# Substitutions in a nanobody against a DUF6894 protein

A lone histidine sits among acidic side chains and hydrophobic patches at this site on the target, a DUF6894 domain-containing protein from Methylobacteriaceae. All structures and binding outcomes described here were computed by a model rather than measured.

Target sequence: MPRYFFDLKGCHHERDDEGVICADLQSAVREAKKLLPVIALDEVPADGEHHAVTVLVSDEDGHVVYSGVLSFVGNWLIR

Starting nanobody: QVQLQESGGGLVQPGGSLRLSCAASGFTSLLYSWNWVRQAPGEGREWVSSIGGRRGITYYADSVKGRFTIARDNVKNTLYLLMDSLKSDDTAVYYCARLRLTGPPDNPEAWSWGQGTQVTVSS

Folding the sequences together gives this model.
């Protein structure tokens, strides 16, 4: 079963040096999709009006095979 | 691999208090949660408490709510379990454990365990 690595990009970067075993790429992509809201909850409410959080999924050869992005854009409407 | 080492266990009377410590690092990682898990004689492992995320969100088993407090010190690289109002039912080996939040939760690789520290609550 392949190992996939989940690097996090946002206000803070986190490299996944250990990775996890997943059944296939589709399973790894599901894990990435579940992780994005968790990261967003931890980062976006705390700071600013423009945030993006990214999960990069890499395989054992070091190739990035999937990228997921969640973004928040706030606009002040009061003058 | 993460290295986890618990300390602070011992013998205490009912109603007493103890503070358990665990040497570890990376507590602000979003890929992992940090846990206390206990195992009483002849029983399976029972989850006690967790802390995770950069904001340090905490969770407790119903059996310990209001009596136990999980905390971390990122400067000292130490996870704590502050135990108050101890009862005989709290007698167990207490493990510090890291859980990988991605992947199958029942995968043995998901958990990394310390060696455990014995807590005995006895008159």
């Amino acid at each position: 079963m392949p190992r996939y690595f989940f690097d996090l990009k946002g206000c803070h970067h986190e490299r996944d040096d250990e990775g996890v075993i997943c059944a296939d790429l589709q399973s790894a992509v599901r894990e990435a999709k579940k992780l994005l809201p968790v990261i967003a909850l931890d980062e976006v409410p705390a700071d600013g009006e423009h945030h993006a959080v990214t999960v990069l999924v890499s395989d054992e050869d070091g190739h990035v095979v999937y990228s997921g992005v969640l973004s928040f854009v706030g606009n002040w409407l009061i003058r | 691999q993460v290295q986890l080492q618990e300390s602070g266990g011992g013998l205490v009377q009912p109603g007493g208090s103890l503070r358990l410590s665990c040497a570890a690092s990376g507590f602000t990682s979003l890929l992992y949660s940090w846990n206390w898990v206990r195992q009483a004689p002849g029983e399976g492992r029972e989850w006690v408490s967790s802390i995770g995320g950069r904001r340090g969100i905490t969770y407790y088993a119903d059996s310990v709510k209001g009596r136990f407090t999980i905390a971390r010190d990122n400067v000292k690289n130490t996870l704590y379990l502050l135990m108050d109002s101890l009862k005989s039912d709290d007698t167990a080996v207490y493990y510090c454990a890291r859980l990988r939040l991605t992947g199958p939760p029942d995968n043995p690789e998901a958990w990394s365990w310390g060696q455990g520290t014995q807590v005995t609550v006895s008159s």

Numbering is sequential along each chain and follows no antibody scheme. Each design altered the baseline, meaning the best nanobody so far, and was compared with it.

## W34Y/G52L/I57R

The combination W34Y/G52L/I57R was predicted to stabilize the complex. In CDR2, I57 had made no lasting contact, whereas R57 lay against target L41 and formed a salt bridge with target D42. L52 only grazed target V38, position 34 in CDR1 stayed out of contact, and binder E109 lost its salt bridge to target R3.

The new charge pair is a plausible reason, though no substitution was tested alone. All three entered the baseline.

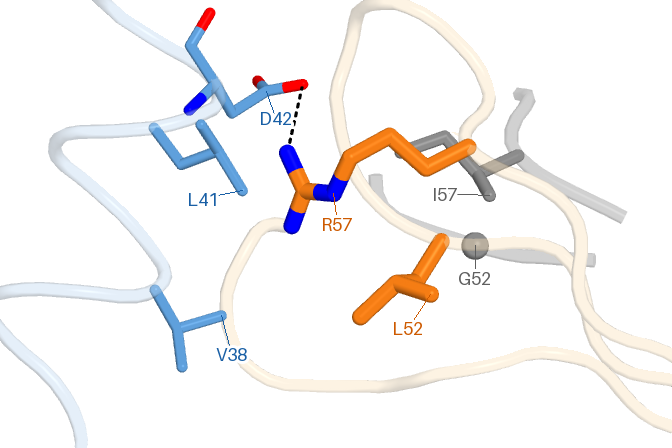
I57R and G52L with target V38, L41 and D42, showing old side chains in gray, new ones in orange and target residues in blue. Throughout, dashed lines are the polar contacts of just the one model drawn; the text follows the consensus of the predictions, so the two can differ.

## R55Y

R55Y, in CDR2, left predicted affinity about the same. Tyrosine rested against target D42 as arginine had, but lacked its hydrogen bond to the backbone of target L41, suggesting that this bond was dispensable. The baseline kept R55.

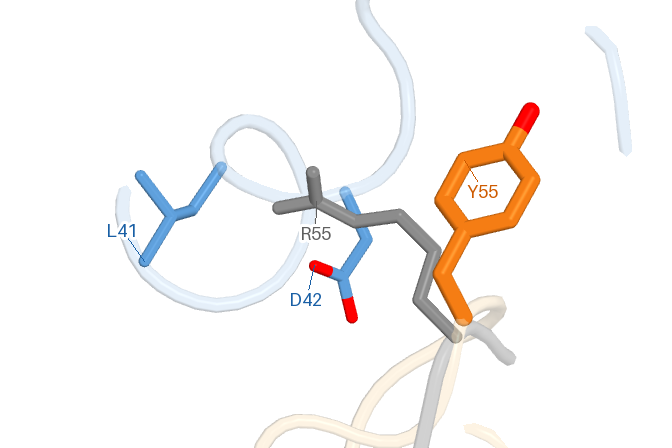
R55Y with target L41 and D42.

## R98I

With R98I in CDR3, the nanobody was less likely to bind, by the model. Isoleucine could not replace the salt bridge from R98 to target E18, and binder L31 lost contact with target E14. Binder R100 paired with E18 instead and binder L101 met target L35, apparently without making up the loss. R98 stayed.

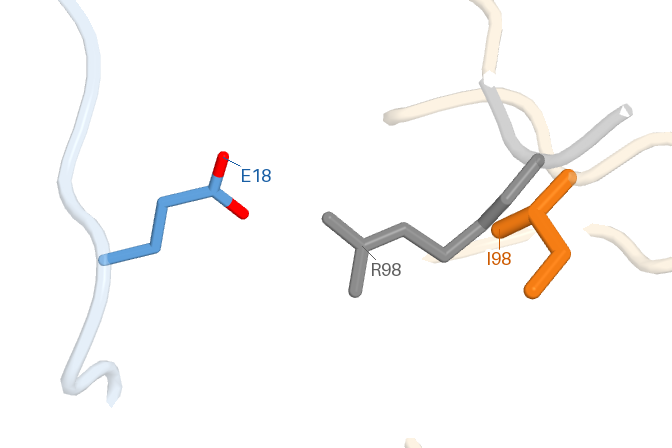
R98I with target E18.

## L30T

L30T, in CDR1, came out roughly level in the prediction. Leucine had nestled against target L8, I39 and D42. Threonine gave up that packing, kept the backbone hydrogen bond to target E14 and added one through its hydroxyl. Gain and loss may have balanced, and the baseline was unchanged.

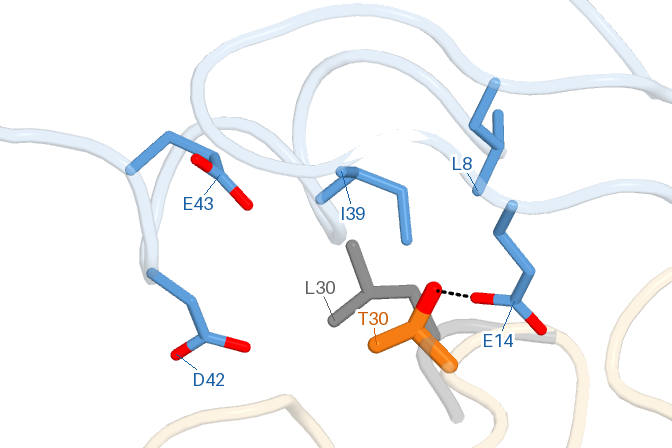
L30T with target L8, E14, I39, D42 and E43.

## L30S

Predicted affinity increased with L30S. Serine also shed the leucine's packing and kept the backbone bond to target E14, while binder R57 gained a hydrogen bond to the backbone of target V38. A smaller residue may have let CDR2 settle differently, although the local contacts do not explain why serine outdid threonine. S30 was carried forward.

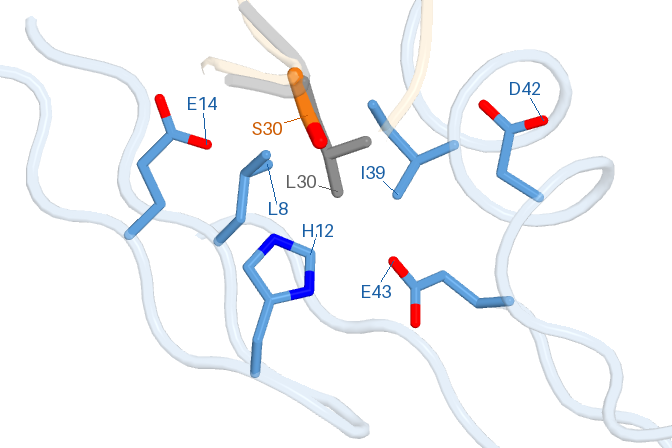
L30S with target L8, H12, E14, I39, D42 and E43.

## R100K

R100K, in CDR3, was predicted to destabilize the complex. Arginine had formed a salt bridge with target D16, but lysine turned to target E18, bonded to the backbone of target G19 and touched target V20. Binder R55 gained a hydrogen bond to the backbone of target V44, and binder G103 lost its backbone bond to target E31.

Charge alone seemed insufficient, perhaps because arginine's broad, forked tip suited D16 better. R100 was retained.

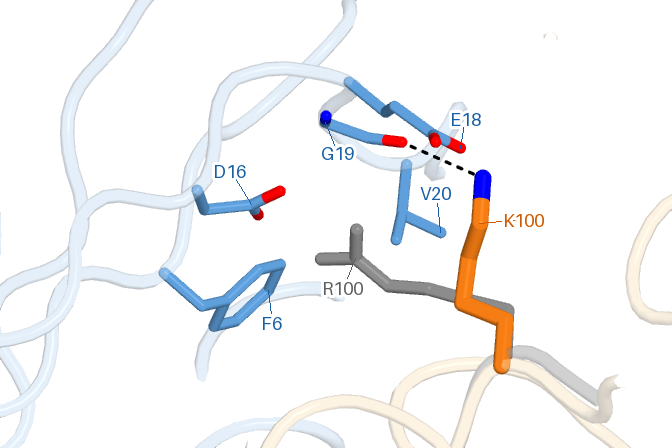
R100K with target F6, D16, E18, G19 and V20.

## L31S/R57Y/N107D

The design carrying L31S/R57Y/N107D came out far behind in the prediction and was dropped. The model could not place it reliably, so its contacts are unknown. It removed the leucine that had covered target L8, E14 and D16 and the arginine paired with target D42. It also added negative charge, against an acidic target, at a CDR3 position that had been out of contact. Any of these could have contributed.

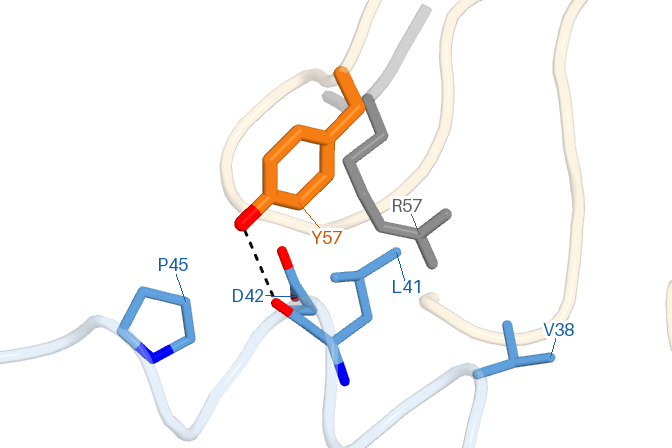
R57Y with target V38, L41, D42 and P45.

## T102Y

T102Y, in CDR3, decreased predicted affinity. Threonine had fitted against target F6, E31 and L35. Tyrosine exchanged E31 for target V20 and hydrogen-bonded to target D16, while binder R100 lost its salt bridge to D16 and binder R57 its bond to target V38. The large ring may have competed with R100, a cost that new contacts elsewhere did not cover. T102 remained.

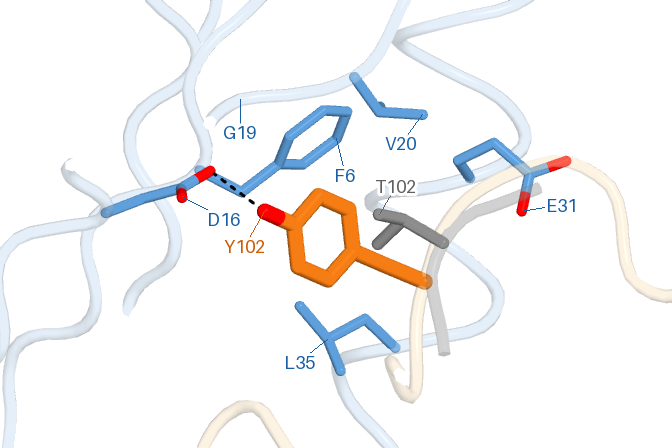
T102Y with target F6, D16, G19, V20, E31 and L35.

## R54Q

By the model, R54Q in CDR2 left the nanobody about as likely to bind. Glutamine preserved arginine's hydrogen bond and packing with the histidine, target H12, and added contact with target D42. A neutral polar side chain thus seemed adequate here, but the baseline kept R54.

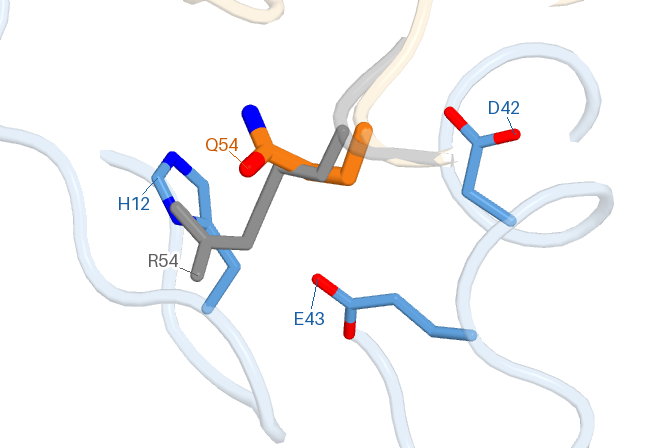
R54Q with target H12, D42 and E43.

## S29T/L31T/R98K

Predicted affinity decreased sharply with S29T/L31T/R98K. In the baseline, S29 had hydrogen-bonded to target E14, L31 had lain across target L8, E14 and D16, and R98 had paired with target E18. No trustworthy arrangement emerged for the new complex, and the effects of the substitutions could not be separated. None was kept.

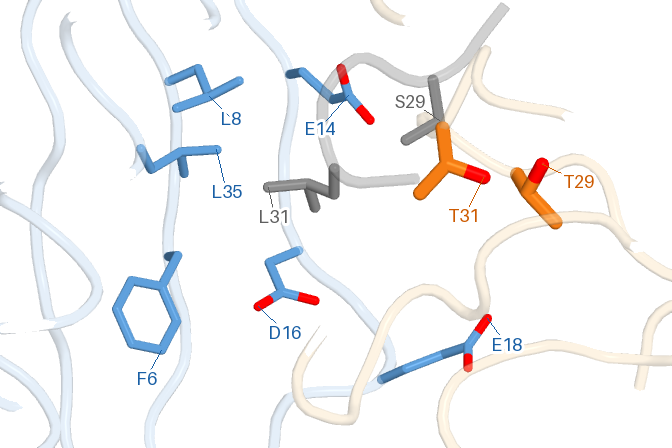
L31T and S29T, laid onto the earlier design's pose, with target F6, L8, E14, D16, E18 and L35.

## A110L

A110L, in CDR3, came out ahead in the prediction. Alanine had made no persistent contact, and leucine only brushed target V20. Binder R100 now also leaned on V20, while binder T102 lost touch with target L35. Better coverage of the valine may have helped, though such light contact explains little. L110 joined the baseline.

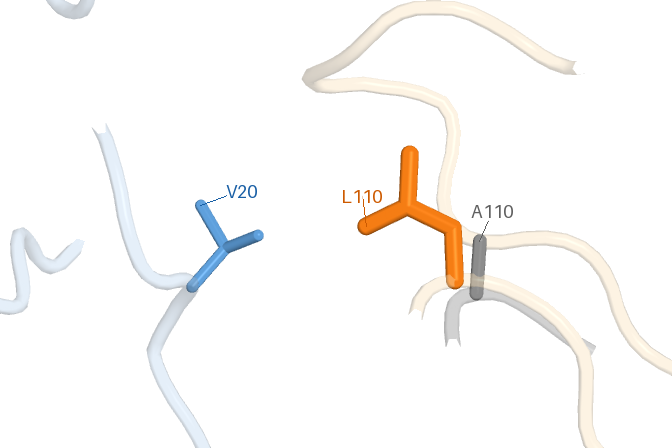
A110L with target V20.

## L31V/R54Y/R100K

L31V/R54Y/R100K made the nanobody far less likely to bind, by the model, and was discarded. Its position on the target was too uncertain to read contacts from. The substitutions shortened L31, removed the charge with which R54 now paired with target E43, and replaced the arginine facing target D16. R100K had been unfavorable alone, but its share here is unknown.

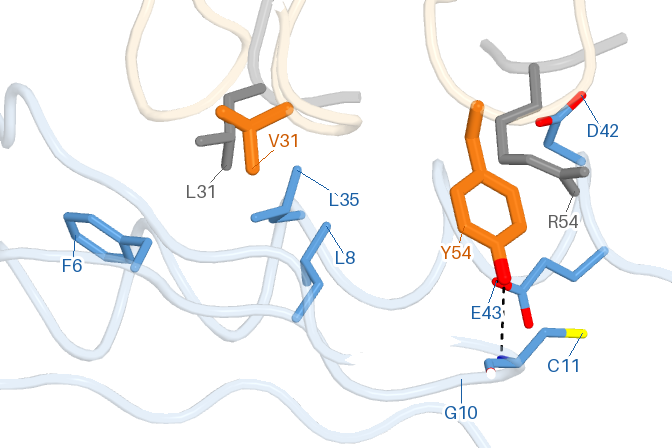
R54Y and L31V with target residues including F6, L8, L35, D42 and E43.

## L31R/R55H/R100S

L31R/R55H/R100S was predicted to destabilize the complex greatly. R31 still touched target L8 and formed salt bridges with target E14 and D16, and H55 bonded to the target backbone at D42 rather than L41. S100, however, lost the contacts with target D16 and V20, and binder Y32, R57 and G103 all lost hydrogen bonds. New charge pairs apparently could not offset the wider disruption, so the baseline stood.

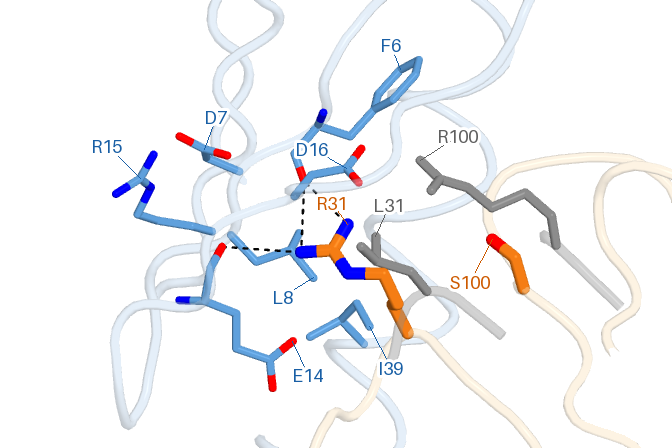
L31R and R100S with target residues including F6, L8, E14, D16 and I39.

## S29R

S29R, in CDR1, came out behind in the prediction. Serine's hydroxyl had bonded to target E14, whereas arginine reached E14 only through its backbone and formed no salt bridge. Binder T28 and S30 gained contact with E14 as binder L31 lost it. A short hydrogen-bond donor seemed the better fit, and S29 stayed.

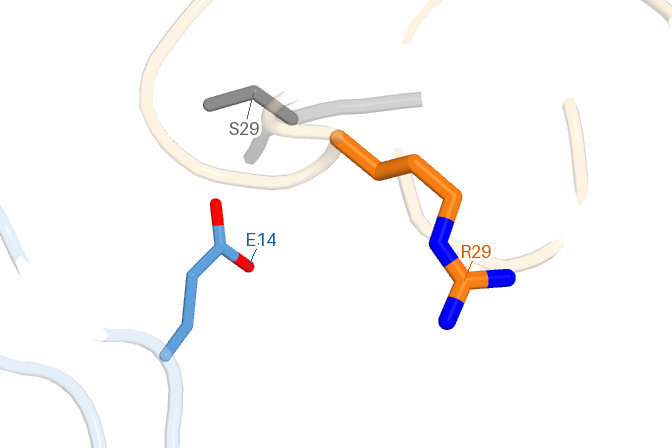
S29R with target E14.

## Y32E

With Y32E in CDR1, predicted affinity decreased steeply. Tyrosine had hydrogen-bonded to target E18, and glutamate put a negative charge beside that same carboxylate, probably repelling it. The bonds from binder R57 to target V38 and from binder G103 to target E31 also disappeared. Y32 was retained.

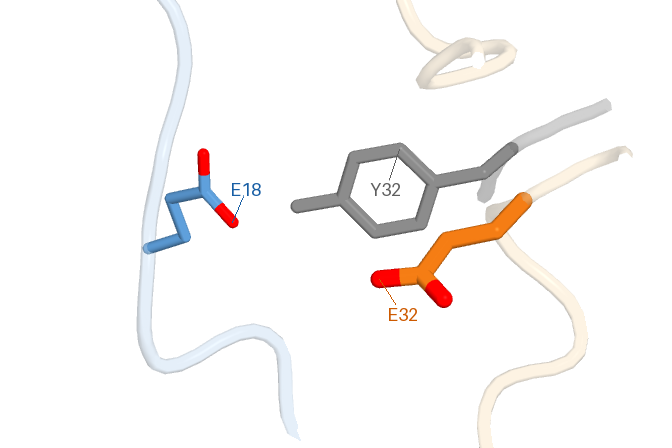
Y32E with target E18.

## R98G

R98G came out far behind in the prediction and was not kept. As with isoleucine, the salt bridge to target E18 vanished, binder R100 stepped in, and binder L31 left target E14. This time binder R57 also lost its bonds to target V38 and D42. Glycine's flexibility may have compounded the missing charge by loosening CDR3.

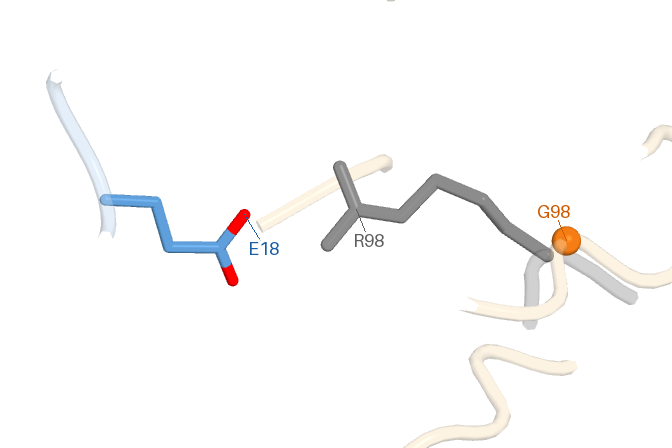
R98G with target E18.

## The final design

The best design carried L30S/W34Y/G52L/I57R/A110L, and its predicted affinity was far above that of the starting nanobody.

Final sequence: QVQLQESGGGLVQPGGSLRLSCAASGFTSSLYSYNWVRQAPGEGREWVSSILGRRGRTYYADSVKGRFTIARDNVKNTLYLLMDSLKSDDTAVYYCARLRLTGPPDNPELWSWGQGTQVTVSS

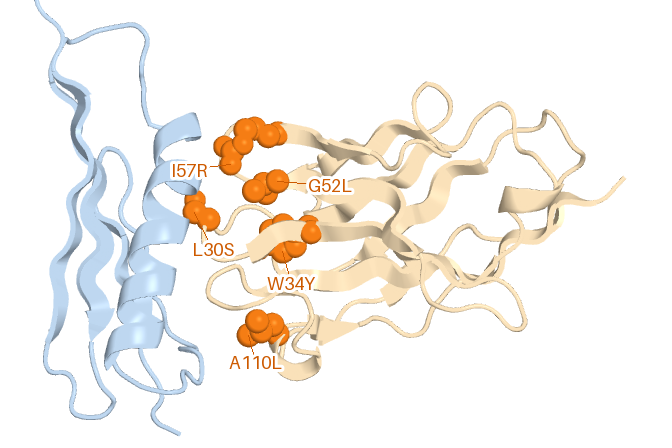
The whole final complex, with the target in pale blue, the binder in pale orange and side chains that differ from the start as orange spheres.

## What this target wants from a binder

The predictions favored arginines placed to meet the target's carboxylates: binder R98 at target E18, R100 at target D16 and probably R57 at target D42. Neutral hydrogen-bond donors complemented them, with binder S29 at target E14 and Y32 at target E18. Leucine at binder position 31 also seemed worth keeping, although it was only ever replaced alongside other residues.

Elsewhere on the binder, the model preferred a small serine at 30, a compact threonine at 102 near target F6, and leucine at 110 near target V20. It tolerated glutamine at 54 and tyrosine at 55. The predictions argued against an acidic residue beside target E18, a bulky ring at binder position 102, arginine at 29, and replacing R98 or R100, where at position 100 even lysine fell short.